Reaching a greasy, acidic patch on a DUF5615 domain: a study in binder substitutions

How can one small protein surface satisfy both oily and charged neighbours? The target here is a bacterial DUF5615 domain-containing protein, and the site on it poses exactly that problem. Its loops present Leu6, Phe7 and Phe29, which favor burial against nonpolar groups. Its helices add Met105, also greasy, but beside it lie Asn104, which needs hydrogen-bonding partners, and the acids Asp109 and Glu110, which favor positive charge. A binder has to match each neighbour without spoiling the next.

Target sequence: MTESPLFIRLYLDEDVSVFVAQLLRPHGFEVLTTREAKNLGCSDVAQVQFAAAHQHTILTHNRCDYERLHEAALIEQRLHSGILIASRRASDFELARRIMTVLNMFTADEMINQLFYI

The binder is a 91-residue helical minibinder, which starts as follows.

Starting binder sequence: VRIPSKDSINRRKRERLRDLLSKLKEKAQSGDASPEDVIRFFLIFISFFKESDDKSFRSEILELFKRFAEFIGEEFGEDVEDFFDLFLRAR

The two are predicted to dock like this:
Amino acid sequence: MTESPLFIRLYLDEDVSVFVAQLLRPHGFEVLTTREAKNLGCSDVAQVQFAAAHQHTILTHNRCDYERLHEAALIEQRLHSGILIASRRASDFELARRIMTVLNMFTADEMINQLFYI
Amino acid sequence: VRIPSKDSINRRKRERLRDLLSKLKEKAQSGDASPEDVIRFFLIFISFFKESDDKSFRSEILELFKRFAEFIGEEFGEDVEDFFDLFLRAR
């Protein structure tokens, strides 16, 4: 098994504003966007598989689809590196603040197979 | 008990830092620690230090930071330790 990172690596689903990445990176967070990964237009399954393969916690606004993918992974005993479901109602600044709280209080290993709402 | 106290929140943050330092030492002993891990721990420490003005809490986590700096100096050399020392003087 490949070594797990100590700290959370974040992968932003395409429905999350890229400005969130711009807010996080100056604080030293490792953030990858769907555009940078060249995964625009890929299915939610492909996004979860990509994030899991690269040991990234995925951040998305798409609650229903990712809840199903989370449950499917548990049933099939597949690992993922964590899913964060973010409200669309928060501004990008407030969302970035909520993200930073999670990233400072949880390690990457603590996110394995977890789904959190922020 | 009605409201989470500042002491309860600060205790959680102190214990988090202690746990992170232990995990970082474990990674270093297995040869898996990276400069990014060191920087990430430092930034978490800064965040917790800035978020509280409680002198006792700040003193407690400064002691953890001193142990971190000593550990990093032993594993990575004094240049990293000097960088962190400069930050402490600036604050």

All the structures here are computed, and so are the effects: each rests on a structure prediction model's score for the interface, and no experiment has confirmed any of them.

In the starting model, two binder helices do the work. On helix 1, Arg16 and Lys23 form salt bridges with target Glu110, Leu20 covers target Phe7, and Lys23 and Lys27 lie against target Leu6. Binder Asp19 sits uneasily near Glu110, like charge facing like. On helix 2, Arg40 touches target Phe7 and Phe29 and hydrogen-bonds to Asn104, while Ile44 and Phe48 cover the Asn104 region. This is the first parent sequence.

What if Arg16 on helix 1 loses its charge through R16L? The mutant is inferior by the score, and the parent sequence stays. Arg16 contacts target Met105, hydrogen-bonds to its backbone and pairs with Glu110. For Leu16 the model offers no placement firm enough to read. Leucine can cover a methionine but cannot pair with an acid, which probably explains the loss.

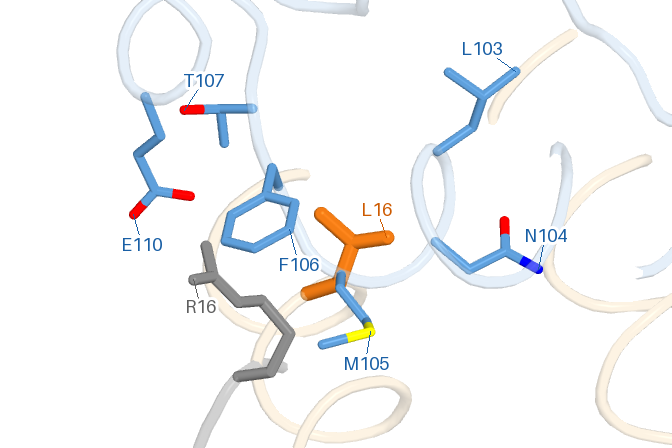
R16L on the binder, with the old side chain in gray, the new one in orange and target residues, including Met105 and Glu110, in blue. These views use one predicted model apiece and draw its polar contacts as dashes; only those that persist from model to model count as bonds in the text.

Can helix 1 take a larger ring and a different cation at once, with L20F and K23R? By the score this mutant is about level with the parent sequence, which is kept. Phe20 still covers target Phe7 and also reaches Asn104, Phe106 and Thr107. Arg23 keeps Leu6 and adds Thr107, but its salt bridge is with Asp109 rather than Glu110. The gains and the lost pairing may roughly cancel.

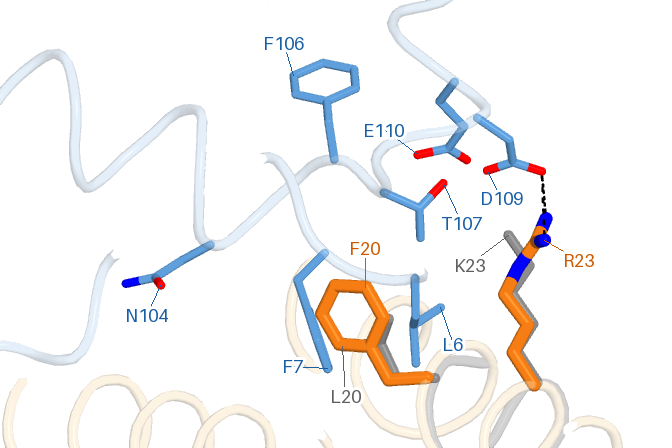
L20F and K23R, shown with target residues including Phe7, Thr107, Asp109 and Glu110.

What do R12K on helix 1 and L43E on helix 2 do at the edges of the interface? The mutant is inferior by the score and is set aside. In the parent sequence, Arg12 makes only slight contact with target Met105, and Leu43 only grazes His27 and Gly28. No reliable pose emerges for the pair. Trading a greasy side chain for a charged one at position 43 may contribute, but the two substitutions are not separated.

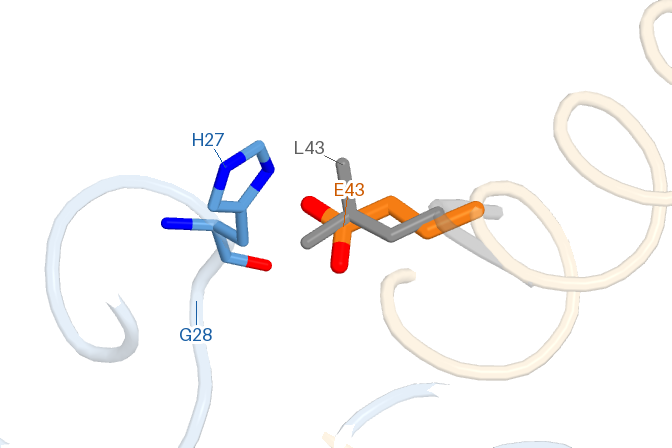
L43E, shown with target residues His27 and Gly28.

How does the site respond to E36Y on helix 2, joined by F84V on helix 4? This mutant is superior by the score and becomes the parent sequence. Glu36 has no steady target contact. Tyr36 lies against target Phe7, Arg9 and Glu30 and hydrogen-bonds to the backbone of Ile8 and Glu30. Nearby, binder Asp37 gains Pro5 and the backbone of Leu6, Lys27 gains the backbone of Ser4, and Asp32 no longer sits near the like-charged Glu3. An aromatic ring with a polar hydroxyl plausibly suits this mixed surface, though F84V, which touches no target residue, may share the credit.

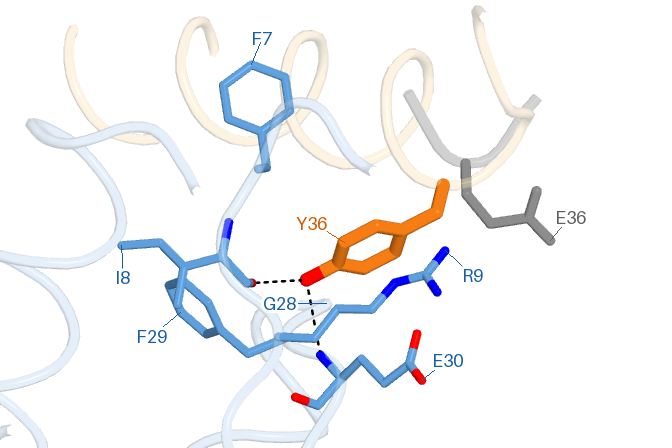
E36Y, shown with target residues including Phe7, Ile8, Arg9 and Glu30.

Does the binder's last residue matter, if R91T changes it far from the target? The mutant is predicted to boost binding, and R91T joins the parent sequence. Neither Arg91 nor Thr91 has a steady target contact, and no other contact changes. The substitution stands alone, so the effect is its own, but the contacts do not explain it.

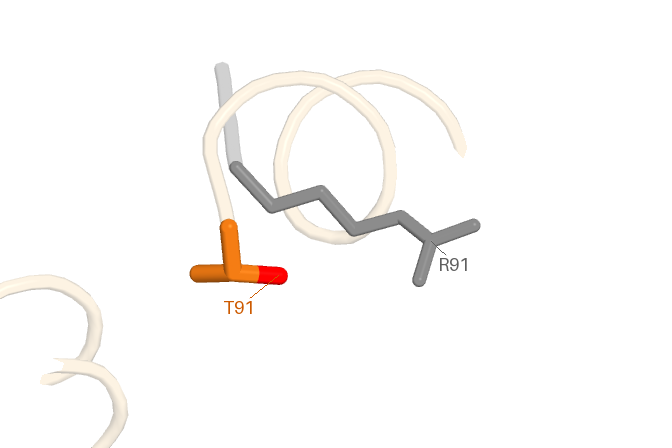
R91T, with no target residue close enough to be drawn.

What follows from putting charge at position 20 with L20R while removing a hydroxyl with Y36F? The mutant is far inferior by the score, so the parent sequence is unchanged. Leu20 covers target Phe7, and Tyr36 touches Pro5, Phe7, Arg9 and Glu30 while hydrogen-bonding to the backbone of Ile8 and Glu30. The model cannot place the mutant with confidence. Arginine is a poor replacement for a greasy contact, and phenylalanine cannot make tyrosine's hydrogen bonds; either could be to blame.

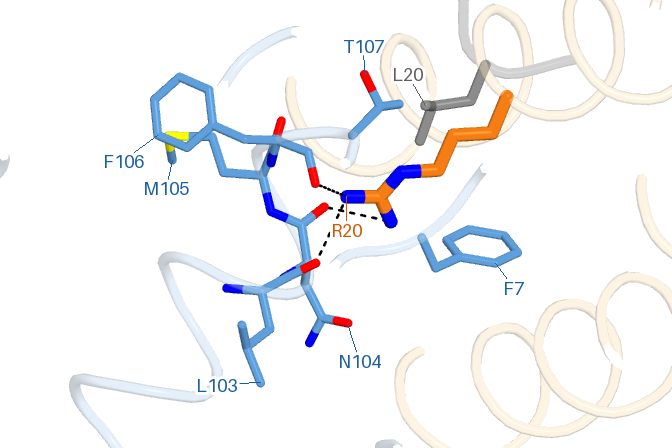
L20R, shown with target residues including Phe7, Asn104 and Thr107.

Can the interface spare two arginines, one on each contacting helix, in R16L with R40Q? It is predicted to diminish binding by a large margin, and the parent sequence holds. Arg16 has its Met105 contacts and Glu110 salt bridge. Arg40 touches target Phe7 and Phe29 and hydrogen-bonds to Asn104 and the backbone of His27. The mutant's pose is too uncertain to show what survives. R16L is already inferior alone; the larger drop here suggests that the shorter, neutral Gln40 adds harm.

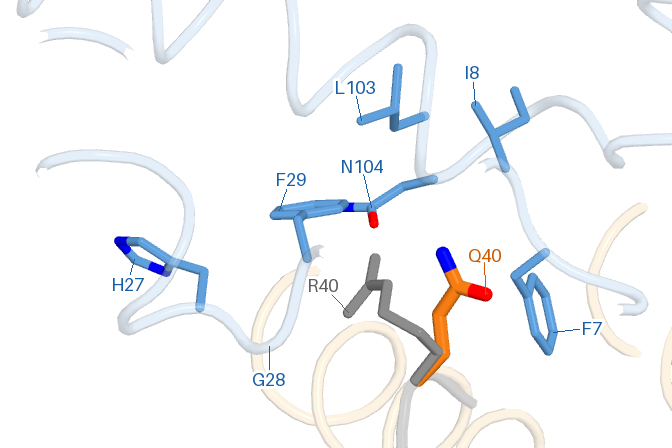
R40Q laid onto the earlier design's pose, shown with target residues including Phe7, His27, Phe29 and Asn104.

If position 16 stays polar but uncharged, as in R16Q, can D37Y on helix 2 come with it? Again the mutant is far inferior by the score and is not carried forward. Arg16 would give up its salt bridge with target Glu110. Asp37 is a compact residue lying against Pro5, Leu6 and Phe7, with a hydrogen bond to the backbone of Leu6. With no dependable pose, the shares cannot be divided, but glutamine's missing charge fits the pattern at position 16, and tyrosine may be too bulky at 37.

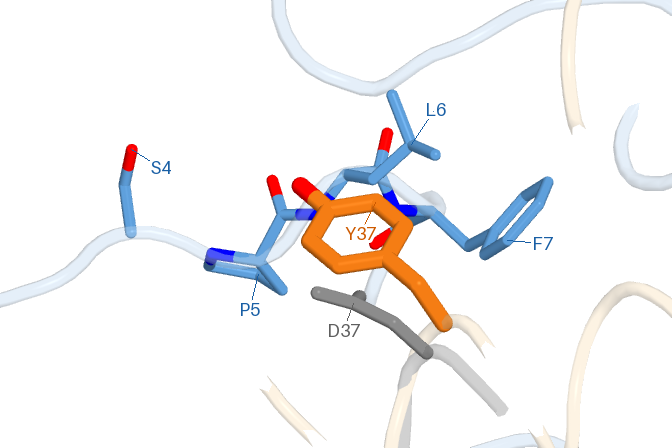
D37Y laid onto the earlier design's pose, shown with target residues Ser4, Pro5, Leu6 and Phe7.

Is a change of greasy shape enough to matter, with V1L in the opening loop and L20I on helix 1? The mutant is superior by the score and becomes the parent sequence. Ile20 keeps target Phe7 and adds Thr107, while Lys23 gains a hydrogen bond to Thr107 and a salt bridge with Asp109. There is a cost: Tyr36 loses Phe7, Arg9 and its hydrogen bond to the backbone of Ile8. The added charge pairing may outweigh this. Residue 1 touches no target residue, but its part remains unknown.

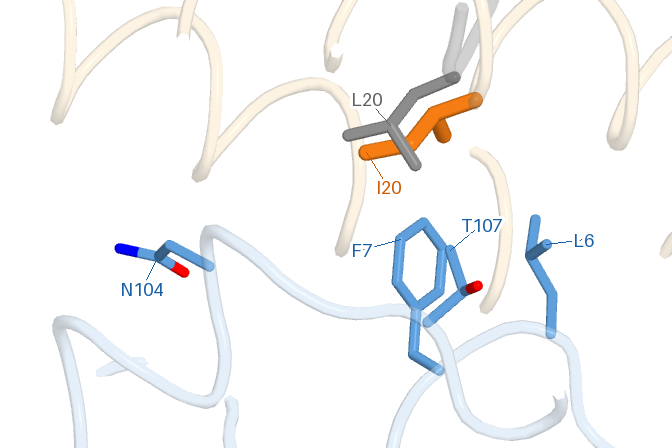
L20I, shown with target residues Leu6, Phe7, Asn104 and Thr107.

Will another basic residue serve at position 13 and an aromatic one at 40, through K13R and R40H? This mutant is predicted to diminish binding severely, and the parent sequence remains. His40 still touches target Phe7 and Phe29 and hydrogen-bonds to the backbone of Gly28, but the bond to Asn104 is gone. Arg13 loses Lys13's contact with Met105, and binder Arg12 and Phe48 lose Met105 too. Histidine is shorter than arginine, which may explain the missing Asn104 bond, though the two substitutions are not separated.

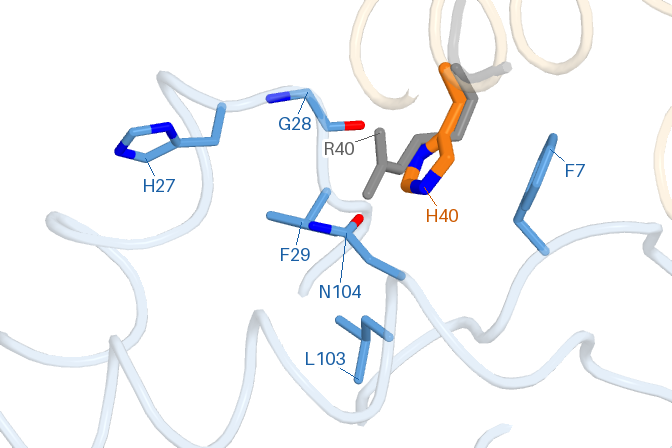
R40H, shown with target residues including Phe7, Gly28, Phe29 and Asn104.

What happens when R16K keeps the charge on helix 1 and I44T adds polarity on helix 2? The mutant is superior by the score and takes over as the parent sequence. Lys16 gives up the hydrogen bond to the backbone of target Met105 but keeps its contact with that residue and the salt bridge with Glu110. Thr44 leaves Phe7 yet still touches Asn104 and now hydrogen-bonds to it. Arg40 also gains the backbone of His27. Giving polar Asn104 a polar partner is a likely benefit, although the pair was tried only together.

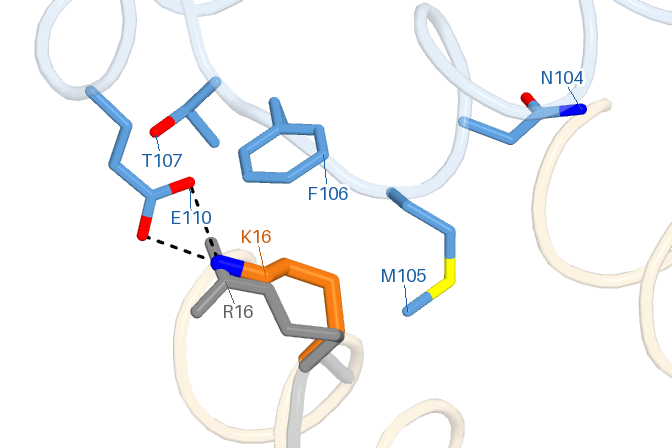
R16K, shown with target residues including Met105, Thr107 and Glu110.

How much do near-equivalent swaps matter, with R14K and L24I on helix 1? The mutant is inferior by the score, and the parent sequence stands. Residue 14 has no steady target contact either way, and Ile24 covers target Leu6 just as Leu24 does. Elsewhere, Tyr36 and Asp37 gain contact with Phe7 while binder Phe41 loses it. These mixed changes do not clearly explain the drop.

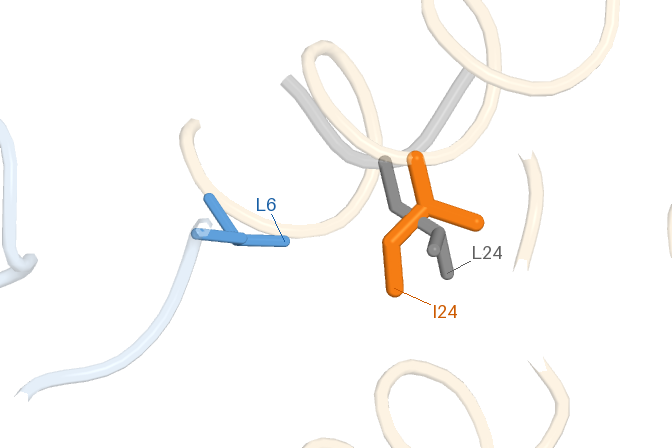
L24I, shown with target residue Leu6.

Does a firmer grip at position 27 help, if K27R is joined by K13Q? By the score this mutant is inferior too, and neither substitution is kept. Lys27 brushes Ser4, Pro5 and Leu6 of the target; Arg27 rests against Leu6 and hydrogen-bonds to the backbone of Ser4. Gln13 still touches Met105. Binder Phe41 loses Phe7, but the contacts as a whole do not account for the result. More local contact is not automatically a better interface.

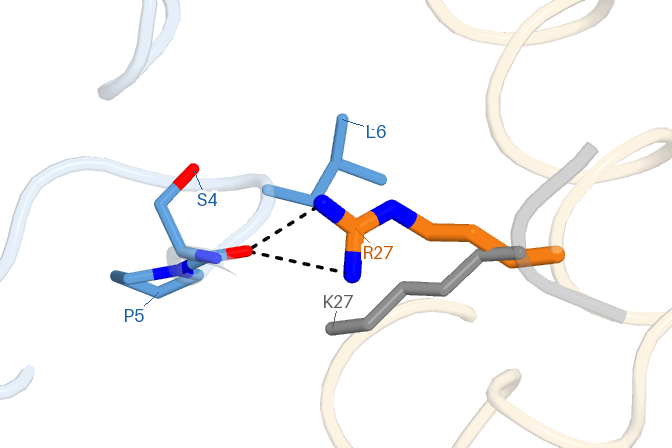
K27R, shown with target residues Ser4, Pro5 and Leu6.

Can arginine replace lysine at position 23 in this background, with F42A alongside on helix 2? The mutant is predicted to diminish binding, so the parent sequence is retained. Lys23 touches target Leu6, hydrogen-bonds to Thr107 and pairs with both Asp109 and Glu110. Arg23 keeps Leu6 and Asp109 only. Losing one acidic partner may hurt, but F42A also removes a large ring that has no steady target contact, and its share is unresolved.

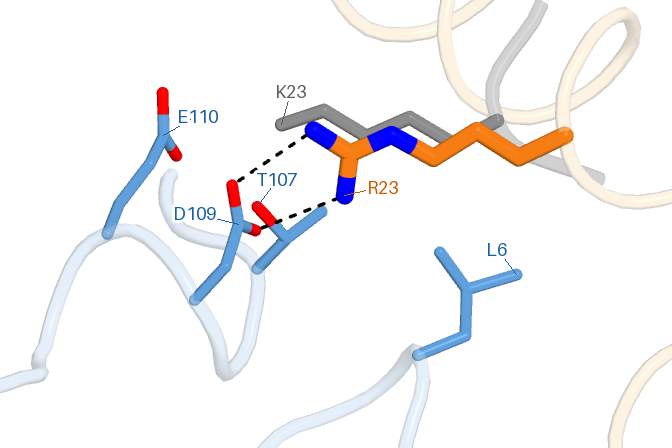
K23R, shown with target residues Leu6, Thr107, Asp109 and Glu110.

What does S8E do, placing a negative charge near the start of helix 1? By the score it makes practically no difference, and the parent sequence is kept. Neither Ser8 nor Glu8 has a steady target contact, which is consistent with the flat result.

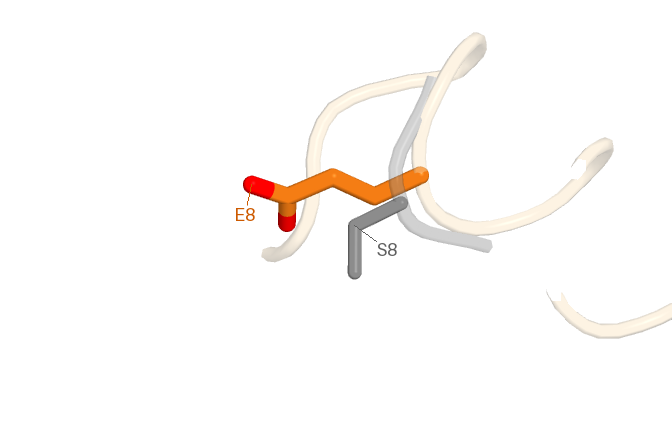
S8E, with no target residue close enough to be drawn.

And if two arginines go at once, with R2N in the opening loop and R12L on helix 1? The mutant is about equal to the parent sequence by the score and does not replace it. Residue 2 has no steady target contact in either form, and residue 12 makes the same slight contact with target Met105 as arginine or leucine. Little changes at the interface, in keeping with the outcome.

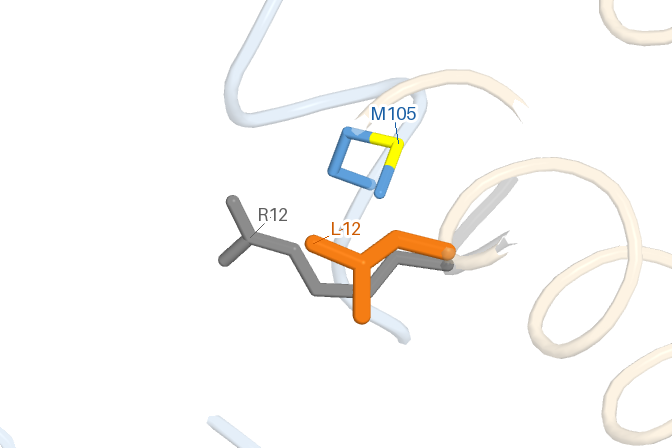
R12L, shown with target residue Met105.

The best design overall is therefore the parent sequence formed by R16K and I44T, which also carries V1L, L20I, E36Y, F84V and R91T. It is far superior to the starting design by the score, and its modelled interface is confident.

Final binder sequence: LRIPSKDSINRRKREKLRDILSKLKEKAQSGDASPYDVIRFFLTFISFFKESDDKSFRSEILELFKRFAEFIGEEFGEDVEDFVDLFLRAT

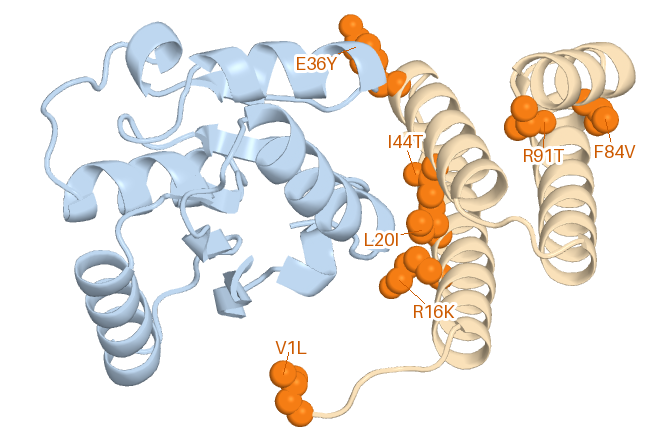
The whole final complex, with the target in pale blue, the binder in pale orange and the side chains that differ from the start as orange spheres.

What does this target want from a binder? The predictions favor a positive charge at position 16, facing Glu110: leucine is inferior even alone, glutamine fares badly in company, and lysine belongs to a superior pair. Position 23 favors lysine, which reaches Thr107, Asp109 and Glu110 in the final model; arginine is neutral in one pair and inferior in another, missing Glu110 both times. At position 20, a greasy side chain suits Phe7, with isoleucine in the best design and arginine best avoided.

On helix 2, position 40 favors arginine, which spans Phe7, Phe29, Asn104 and the backbone of His27; the pairs containing glutamine or histidine are both far inferior. Threonine at 44 offers Asn104 a polar partner, and a compact aspartate at 37 looks safer than tyrosine. Leu24, Phe41 and Phe48 supply greasy cover for Leu6, Phe7 and the Asn104–Met105 region. Tyrosine at 36 arrives with a gain, but its contacts with the target are absent from the final interface, so its role stays uncertain.

Avoid stripping positive charge from the acidic side, or placing charge against Phe7. Treat glutamate at 43 with caution, since it was tried only in a pair. Asp19 still faces Glu110, like charge to like, and no substitution there has been tested. Finally, R91T is a reminder that a residue far from the target can shift the prediction for reasons the contacts do not show.